# Residue by Residue: A Helical Minibinder on a Bacteroidota Acyltransferase

The target is an acyltransferase from Bacteroidota, and the sequence shown may be one domain of it. The binder is a 76-residue helical minibinder.

Target sequence: MGGVNIKCPKKTFIGEDVIFDTNYPEDIVIEEGVRLTVGVRIVTHFMNPKTGSYDRGQVHVGKGAYIGMGTMVVKPVTIGEGAIVGAGAIVTKDIPSNEVWAGNPARFIRKR

Starting binder sequence: MTDEEIIKHEKKSMKAIRKIEKSGKWNKKSEELYSVANAAAVDELDKPDEYFEILFKAVEKDLSVDELIELLNELQ

Computed backbone of the complex, before any changes:
């Protein structure tokens, strides 16, 4: 996990083929109890089309959140505590705690 | 959710994809329907087959994402 800030590795599920696609692994924070399932990709180097340069931004995954298989996080976002993200989702916005989001782009489905 | 439950759900999820692919109906729309049903199934781990059956009907009937969400929320 190359310097990714995983707060409690023993209580974190990291599935097969999870990729932290970043030049700044410290920008990815994974709280305890998080489940990153197979094939999840988290990106923290974001091209700014106005400048042609890469921006930095944090991705924070809150305690106990479940990130479904093959999901890509493609913006700096906070995924709230206990959130569920459906498989294959494309996350472009913050996800509030205890909400279920899915789709491309990920959108609100229901509250837990 | 235990590690074993996560792995079981991943396997069911892959089987659902394969079923839709074999029917010839895997596309951008059905992939989104799949994502929605997958998320709902995680929230209600004791009913995964019911959520996937609703998914398969939604794909067959070419339902909108909003129509699928409504059906899934009624099951809860």

The structures, and the direction of every binding change, were predicted by computation, and no measurement has confirmed them.

## The site

The binder's helix 1 lay along target loops containing Phe13, Arg35, Thr37, Val38, Tyr66 and Met69. Its helix 2 crossed a surface formed by the target's Ile84, Ala87, Ala102, Gly103 and Ile109. Helix 4 sat near three positively charged target residues, Arg107, Arg110 and Arg112, which helix 2 also approached. The site therefore mixed greasy patches, exposed backbone and a strongly positive edge.

Each variant below was built on the running best, which at first was the starting design. Mutations were carried forward only when predicted binding became stronger.

## Helices 1 and 2 over the target loops

The first variant was p.Glu10Lys/p.Asn38Thr/p.Val65Ala/p.Gln76Asn. In the binder, Glu10 had packed against the target's Thr37 and Val38 and hydrogen-bonded to the backbone of Val38. Asn38 had packed on Ala87 and hydrogen-bonded to its backbone, Val65 had covered Arg107, and Gln76 had rested on Arg110. Predicted affinity was far lower, so the running best did not change. Thr38 kept both of its contacts, but Lys10 held none steadily, and Ala65 and Asn76 made only slight contact. Binder residues Met1 and Asp3 also lost their contacts with the target. Reversing the charge at position 10 may have contributed, though four mutations came together.

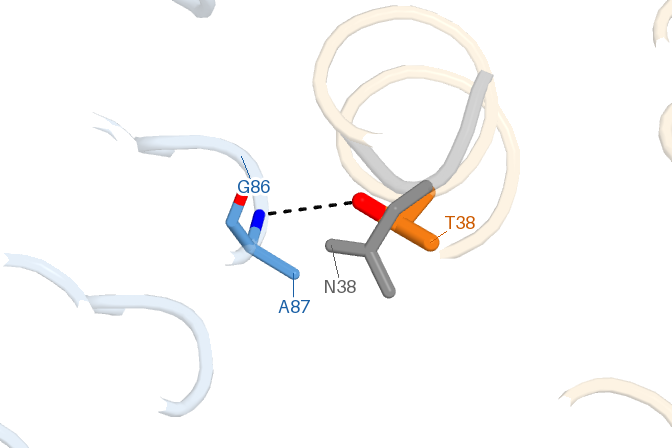
Close-up of p.Asn38Thr beside the target's Gly86 and Ala87, with the old side chain in gray, the new one in orange and the target's residues in blue. Throughout, dashed lines are the polar contacts of just the one model drawn; the text follows the consensus of the predictions, so the two can differ.

Next came p.Glu32Asp/p.Asp66Thr, two changes near the target's Arg107. Glu32, on helix 2, had packed on Gly103, while Asp66, on helix 4, had formed a salt bridge with Arg107. Predicted binding was about the same, and neither mutation was kept. Asp32 now made the salt bridge with Arg107 and a hydrogen bond to the backbone of Asn104, whereas Thr66 had no steady contact. One acid may have stood in for the other.

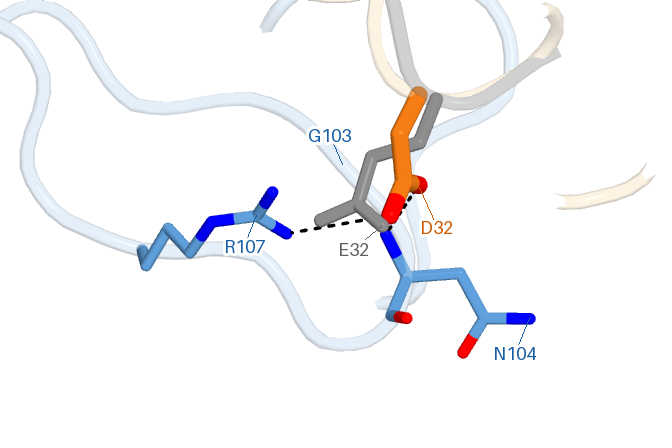
Close-up of p.Glu32Asp near the target's Gly103, Asn104 and Arg107.

The variant p.Asp3Tyr/p.Val36Leu/p.Ala39Tyr/p.Tyr51Ser changed three helices. Asp3 had packed on the target's Phe13, and Val36 on Ala102 and Ile109. Ala39 had grazed five target residues, among them Ile84 and Trp101, and Tyr51 had lightly touched Arg110. The variant was expected to be a far weaker binder, and the running best stood. The prediction gave no reliable placement on the target, so new contacts cannot be read. Tyrosine's bulk at position 39, where alanine had sat close to the target, is one possible cause among the four mutations.

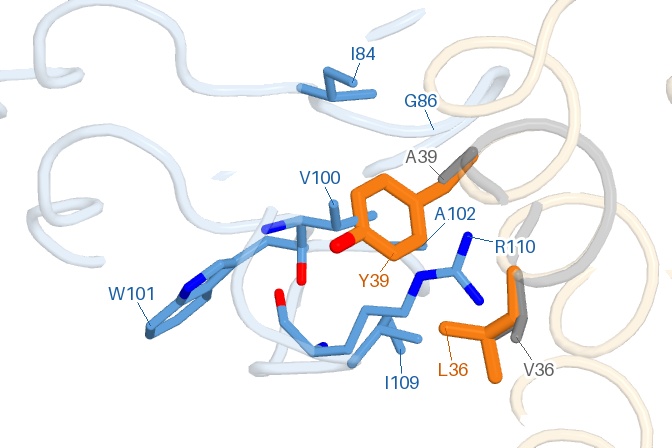
Close-up of p.Ala39Tyr and p.Val36Leu, with the variant laid onto the earlier design's pose, near the target's Ile84, Trp101, Ala102 and Ile109.

In p.Glu32Val/p.Tyr34Asn/p.Glu44Tyr/p.Asp66Ala, Glu32 again started from its packing on the target's Gly103 and Asp66 from its salt bridge with Arg107. Tyr34 had packed on Ala87, and Glu44 had brushed Arg110. Predicted binding was far weaker, and all four mutations were dropped. Once more the model could not settle on a trustworthy pose. The variant removed three negative charges facing a positive edge, as well as an aromatic ring, but the separate effects cannot be told apart.

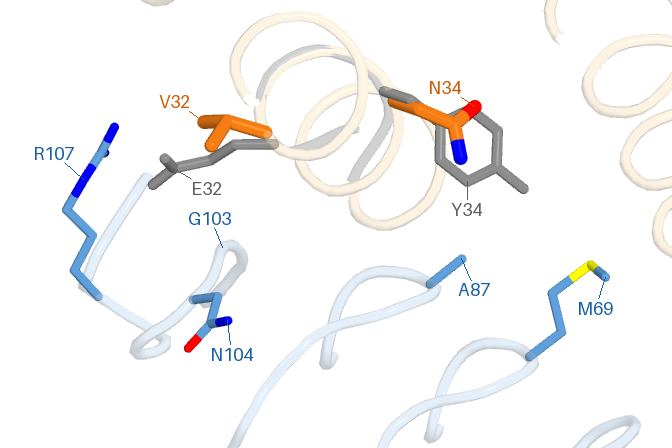
Close-up of p.Glu32Val and p.Tyr34Asn near the target's Met69, Ala87, Gly103 and Arg107.

## The positive edge and helix 4

The pair p.Glu10Ser/p.Asp43Glu returned to position 10, where Glu10 still touched the target's Thr37 and Val38. On helix 2, Asp43 had packed on Ile84 and formed salt bridges with Arg110 and Arg112. Predicted affinity decreased by a large margin, leaving the running best in place. Glu43 preserved all of Asp43's contacts, while Ser10 only grazed Thr37, Val38 and Met69. Serine's shorter side chain is thus the likelier weak point, although the two changes were not tested apart.

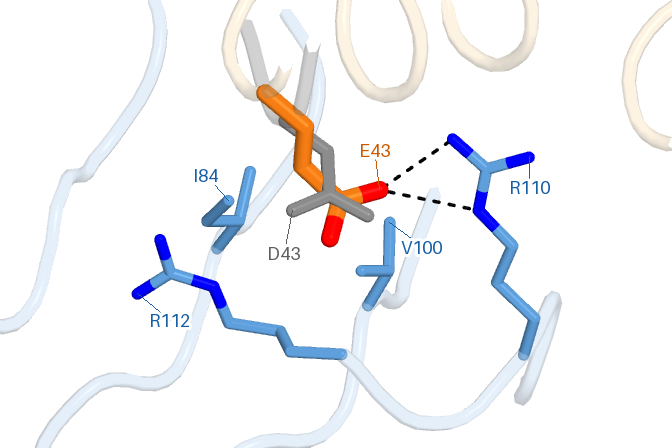
Close-up of p.Asp43Glu near the target's Ile84, Val100, Arg110 and Arg112.

Two greasy residues were exchanged in p.Met14Val/p.Ile69Met. Met14, on helix 1, had packed on the target's Met69, and Ile69, on helix 4, on the target's Ile109. Predicted affinity was essentially unchanged, and the mutations were not adopted. Val14 and Met69 of the binder kept those same partners, though Ile6, Glu32 and Val36 each lost a contact. Both swaps preserved hydrophobic character, which may be why they were tolerated.

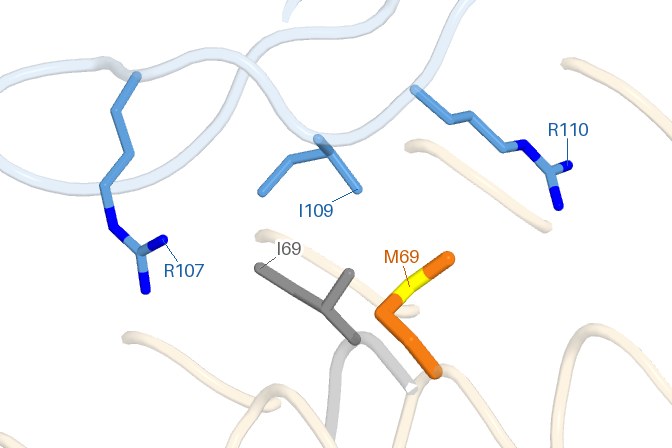
Close-up of the binder's p.Ile69Met near the target's Arg107, Ile109 and Arg110.

The variant p.Glu32Gln/p.Val65Asn altered Glu32, which packed on the target's Gly103, and Val65, which packed on Arg107. It was predicted to bind about as well as the running best, which was retained. Gln32 packed on Gly103 and Asn104 and hydrogen-bonded to the backbone of Asn104. Asn65 had no steady contact, and Asp66 lost its salt bridge with Arg107. The new polar contacts at position 32 may have offset those losses.

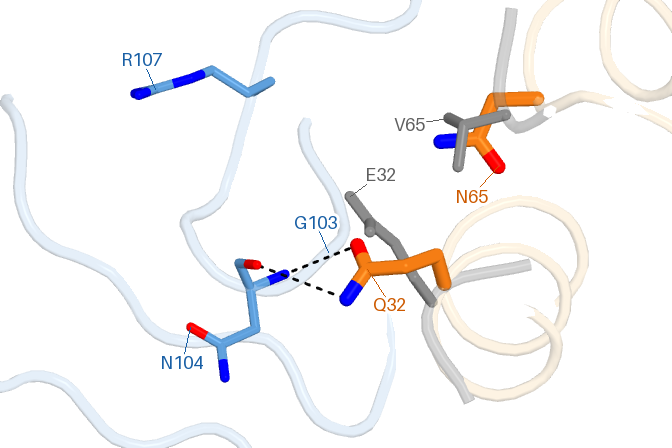
Close-up of p.Glu32Gln and p.Val65Asn near the target's Gly103, Asn104 and Arg107.

## The start of helix 1, near Phe13 and Arg35

In p.Ile6Thr/p.Ala40Val, the first mutation replaced a residue that had packed on the target's Phe13, Arg35 and Thr37. The second replaced Ala40 on helix 2, which had only brushed Arg110. Predicted affinity was higher, and both mutations entered the running best. Thr6 still packed on Phe13 and Arg35, and Val40 lightly touched Val100 and Arg110. Asp3 gained a salt bridge with Arg35, and Glu10 now reached Phe13. The smaller threonine may have left more room for those neighbors, but the pair was not separated.

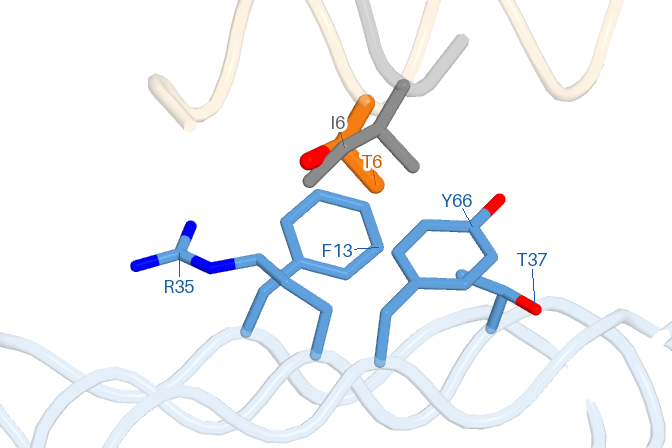
Close-up of p.Ile6Thr near the target's Phe13, Arg35, Thr37 and Tyr66.

On this new background came p.Asp3Tyr/p.His9Ala/p.Glu10Asp/p.Leu72Met. Asp3 packed on the target's Phe13 and paired with Arg35. His9 grazed Tyr66, Glu10 held Phe13, Thr37 and Val38, and Leu72 had no steady contact. The variant was expected to be a weaker binder, and the running best was kept. Tyr3 still packed on Phe13 but lost the salt bridge. Asp10 touched Thr37 and Met69 and hydrogen-bonded to Tyr66, but no longer held Val38. Ala9 and Met72 behaved like their predecessors. The lost charge at position 3 and the shorter acid at position 10 are both plausible causes.

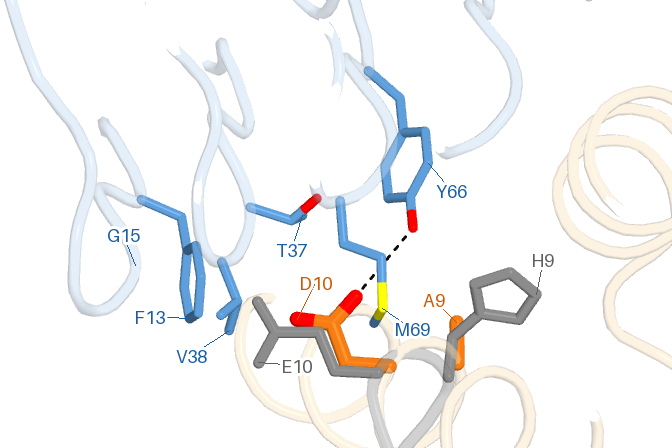
Close-up of p.Glu10Asp and p.His9Ala near the target's Phe13, Thr37, Val38, Tyr66 and Met69.

The variant p.Asp3Ala/p.Val36Phe again changed the residue paired with the target's Arg35, together with Val36, which now packed on Ile109. Predicted binding was weaker, and neither mutation was carried forward. Ala3 kept its contact with Phe13 but could not form the salt bridge. Phe36 spread over Ala102, Gly103, Arg107 and Ile109. More contact at position 36 did not bring a predicted gain, and the missing charge at position 3 may be part of the reason.

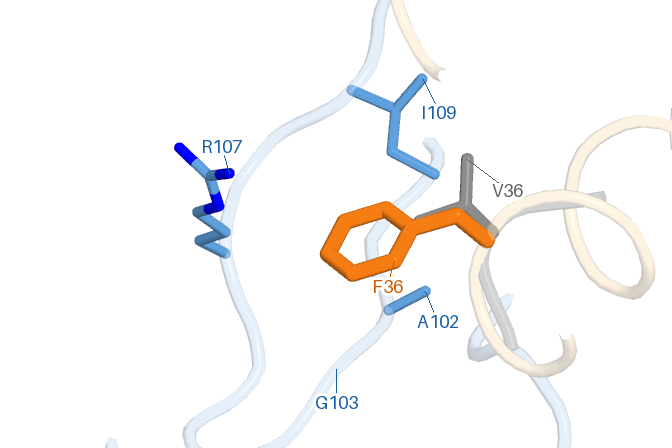
Close-up of p.Val36Phe near the target's Ala102, Gly103, Arg107 and Ile109.

A related pair, p.Asp3Pro/p.Val36Ile, started from the same contacts: Asp3 with the target's Phe13 and Arg35, and Val36 with Ile109. Predicted affinity fell here too, and the running best was unaltered. Pro3 packed on Phe13 without the salt bridge, while Ile36 packed on both Ala102 and Ile109. The lost charge is again a reasonable suspect, though not an isolated one.

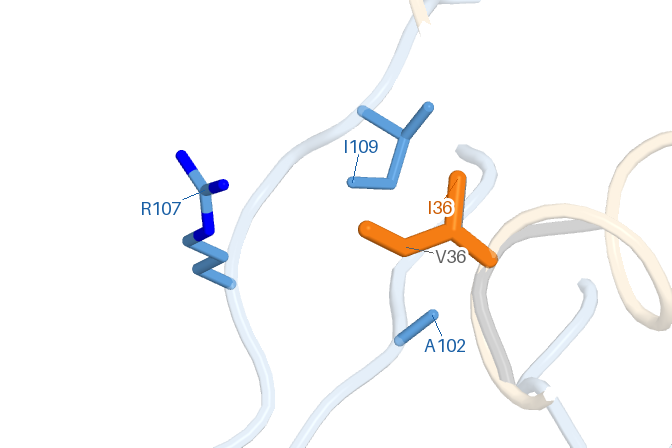
Close-up of p.Val36Ile near the target's Ala102, Arg107 and Ile109.

With p.Asp3Asn/p.His9Ser, Asp3 again began with its salt bridge to the target's Arg35, and His9 with slight contact at Tyr66. No clear change in predicted binding followed, and the running best remained. Asn3 packed on Phe13 and hydrogen-bonded to Arg35, while Ser9 hydrogen-bonded to Tyr66. A polar side chain at position 3 may partly replace the charged one.

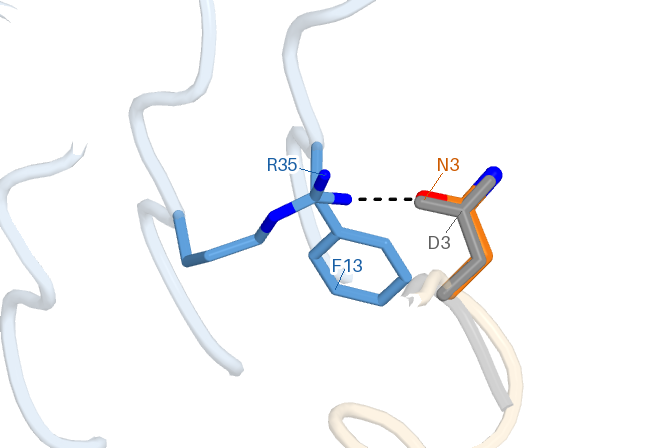
Close-up of p.Asp3Asn near the target's Phe13 and Arg35.

## Across the helices, from Tyr66 to the arginines

The variant p.His9Gly/p.Val36Ile/p.Asp43Asn/p.Val65Arg spread its changes widely. His9 grazed the target's Tyr66, Val36 packed on Ile109, and Val65 lightly touched Arg107. Asp43 packed on Ile84 and Arg112 and held salt bridges with Arg110 and Arg112. Predicted affinity was much the same, so nothing was adopted. Gly9 lost its contact and Ile36 kept Ile109. Asn43 packed on Ile84, Val100 and Arg112, with a hydrogen bond to Arg112. Arg65 packed on Arg107 despite the like charge, and hydrogen-bonded to the backbone of Phe108. These gains and losses may have roughly cancelled.

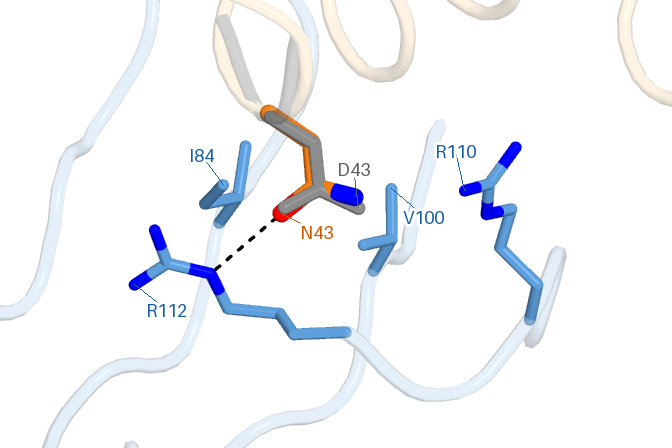
Close-up of p.Asp43Asn near the target's Ile84, Val100, Arg110 and Arg112.

In p.Glu10Lys/p.Glu32Met, Glu10 began in contact with the target's Phe13, Thr37 and Val38, and Glu32 only brushed Gly103 and Arg107. The variant was predicted to be a far weaker binder, and the running best stayed put. Met32 packed on Ala102, Gly103 and Arg107, but Lys10 had no steady contact. The extra packing at position 32 evidently did not compensate in the prediction, and the charge reversal at position 10 is a likely contributor.

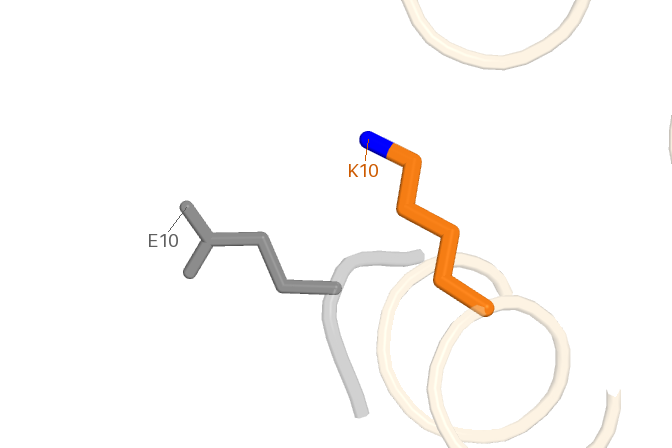
Close-up of p.Glu10Lys, with the old binder laid onto the new pose and no target residue close enough to be drawn.

Larger side chains featured in p.Thr6Phe/p.His9Phe/p.Ser35Gln/p.Asn38Gln. Thr6 packed on the target's Phe13 and Arg35, and His9 grazed Tyr66. Ser35 hydrogen-bonded to the backbone of Ala87 and Gly103, and Asn38 to that of Ala87. Predicted affinity was lower, and the four mutations were set aside. Phe6 added contacts with Thr37 and Tyr66, but Asp3, Ile7 and Glu10 lost theirs with Phe13. Gln35 packed on Ala87 and Gly88 without Ser35's hydrogen bonds, while Gln38 kept one to Ala87 and gained another to Tyr66. The bulk of Phe6 may have displaced its neighbors.

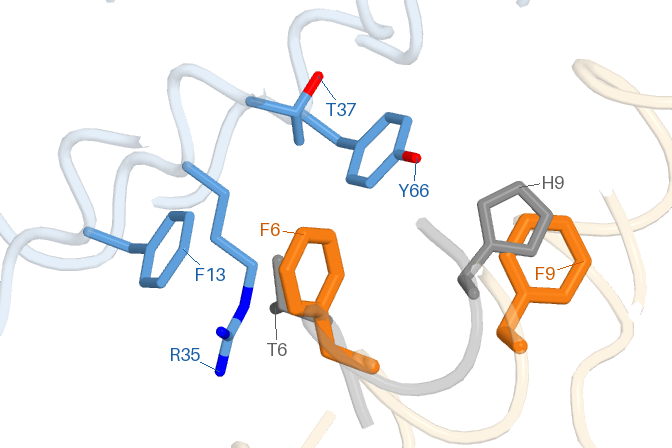
Close-up of p.Thr6Phe and p.His9Phe near the target's Phe13, Arg35, Thr37 and Tyr66.

## The Met69 and Ala87 surface

The pair p.His9Val/p.Tyr34Trp changed His9, which grazed the target's Tyr66, and Tyr34, which packed on Ala87. Predicted binding was stronger, and both mutations joined the running best. Val9 still only grazed Tyr66, whereas Trp34 packed on Met69 as well as Ala87. Val40 also settled onto Arg110. Tryptophan's larger aromatic surface probably helped, although Val9 came with it.

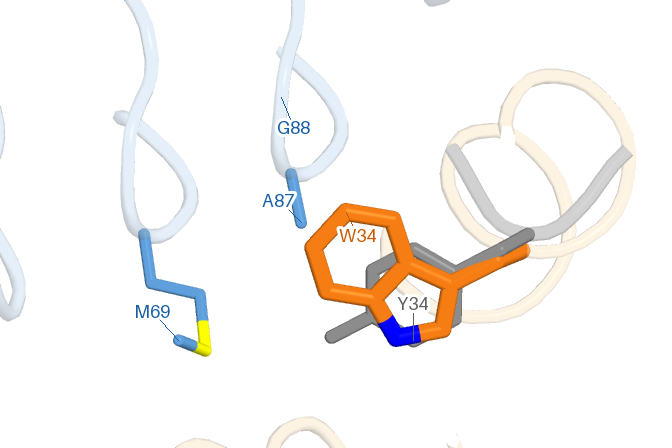
Close-up of p.Tyr34Trp near the target's Met69, Ala87 and Gly88.

The variant p.Ser13Gln/p.Val65Leu altered Ser13, which packed on the target's Met69, and Val65, which barely reached Arg107. Predicted affinity dropped sharply, and the running best was untouched. Yet Gln13 still packed on Met69, and Leu65 packed more fully on Arg107. The contacts do not explain this result.

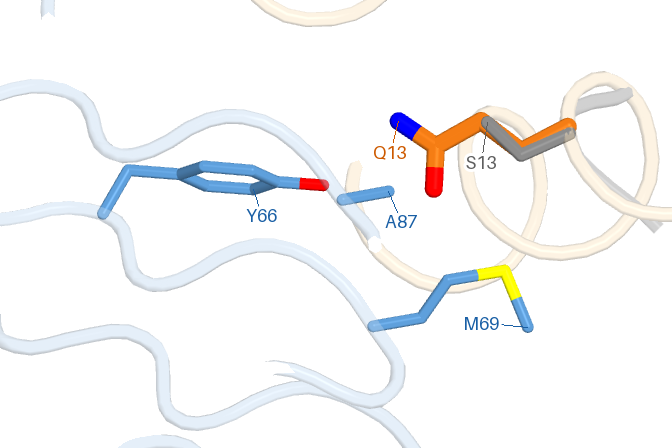
Close-up of p.Ser13Gln near the target's Tyr66, Met69 and Ala87.

The variant p.Glu10Met/p.Trp26Leu/p.Asn38Asp/p.Glu44Asp again included position 10, where Glu10 held the target's Phe13, Thr37 and Val38. Trp26 had no steady contact, Asn38 packed on Ala87 and hydrogen-bonded to its backbone, and Glu44 formed a salt bridge with Arg110. Predicted affinity increased, and all four mutations were carried forward. Met10 packed on Thr37, Val38 and Met69, and Asp38 kept both of Asn38's contacts. Leu26 remained without contact, and Asp44 only grazed Arg110. Asp66 regained its salt bridge with Arg107, while Glu32 lost one there. Met10's long, greasy side chain suits these neighbors and may have helped, but its share is not isolated.

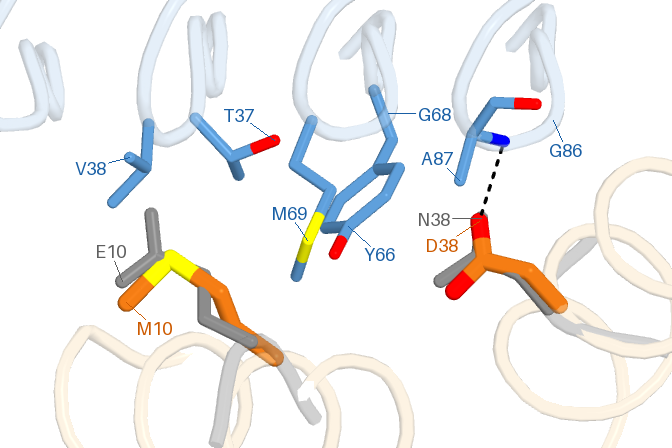
Close-up of p.Glu10Met and p.Asn38Asp near the target's Thr37, Val38, Met69 and Ala87.

## The finished interface

That last variant was the overall best, and it was expected to be a far stronger binder than the starting design. It combined p.Ile6Thr, p.His9Val, p.Glu10Met, p.Trp26Leu, p.Tyr34Trp, p.Asn38Asp, p.Ala40Val and p.Glu44Asp.

Final binder sequence: MTDEETIKVMKKSMKAIRKIEKSGKLNKKSEELWSVADAVAVDDLDKPDEYFEILFKAVEKDLSVDELIELLNELQ

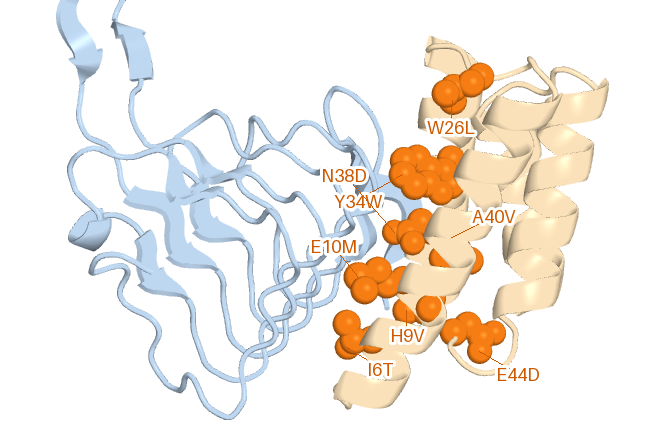
The whole final complex, with the target in pale blue, the binder in pale orange and the side chains that differ from the start as orange spheres.

## What this target wants from a binder

On helix 1, the predictions favor a long side chain at position 10 that can cover the target's Thr37 and Val38. Methionine appeared in the best design and glutamate served before it, while lysine, serine and aspartate appeared only in weaker variants. Position 3 favors aspartate facing Arg35. Asparagine was tolerated, but tyrosine, alanine and proline all came in variants that lost ground. Threonine fits the final design at position 6, and phenylalanine there accompanied a predicted loss.

On helix 2, position 34 favors a broad aromatic, with tryptophan covering Met69 and Ala87. Ser35 and Asp38 supply hydrogen bonds to exposed target backbone. At position 36, valine is the safe choice: isoleucine had mixed results, and larger contact from phenylalanine brought no predicted benefit. Asp43 suits the positive edge at Arg110 and Arg112, and asparagine was tolerated there.

Near Arg107, the acids at positions 32 and 66 looked partly interchangeable, and glutamine at 32 was also tolerated. Valine and methionine at 32 came only in much weaker variants, always with other mutations. Binder positions 14 and 69 want hydrophobic side chains, with some freedom over which.

The predictions advise against a positive charge at position 10, and against judging a mutation by added contact alone. Most mutations were tested in combination, so these preferences are best treated as hypotheses to test one at a time.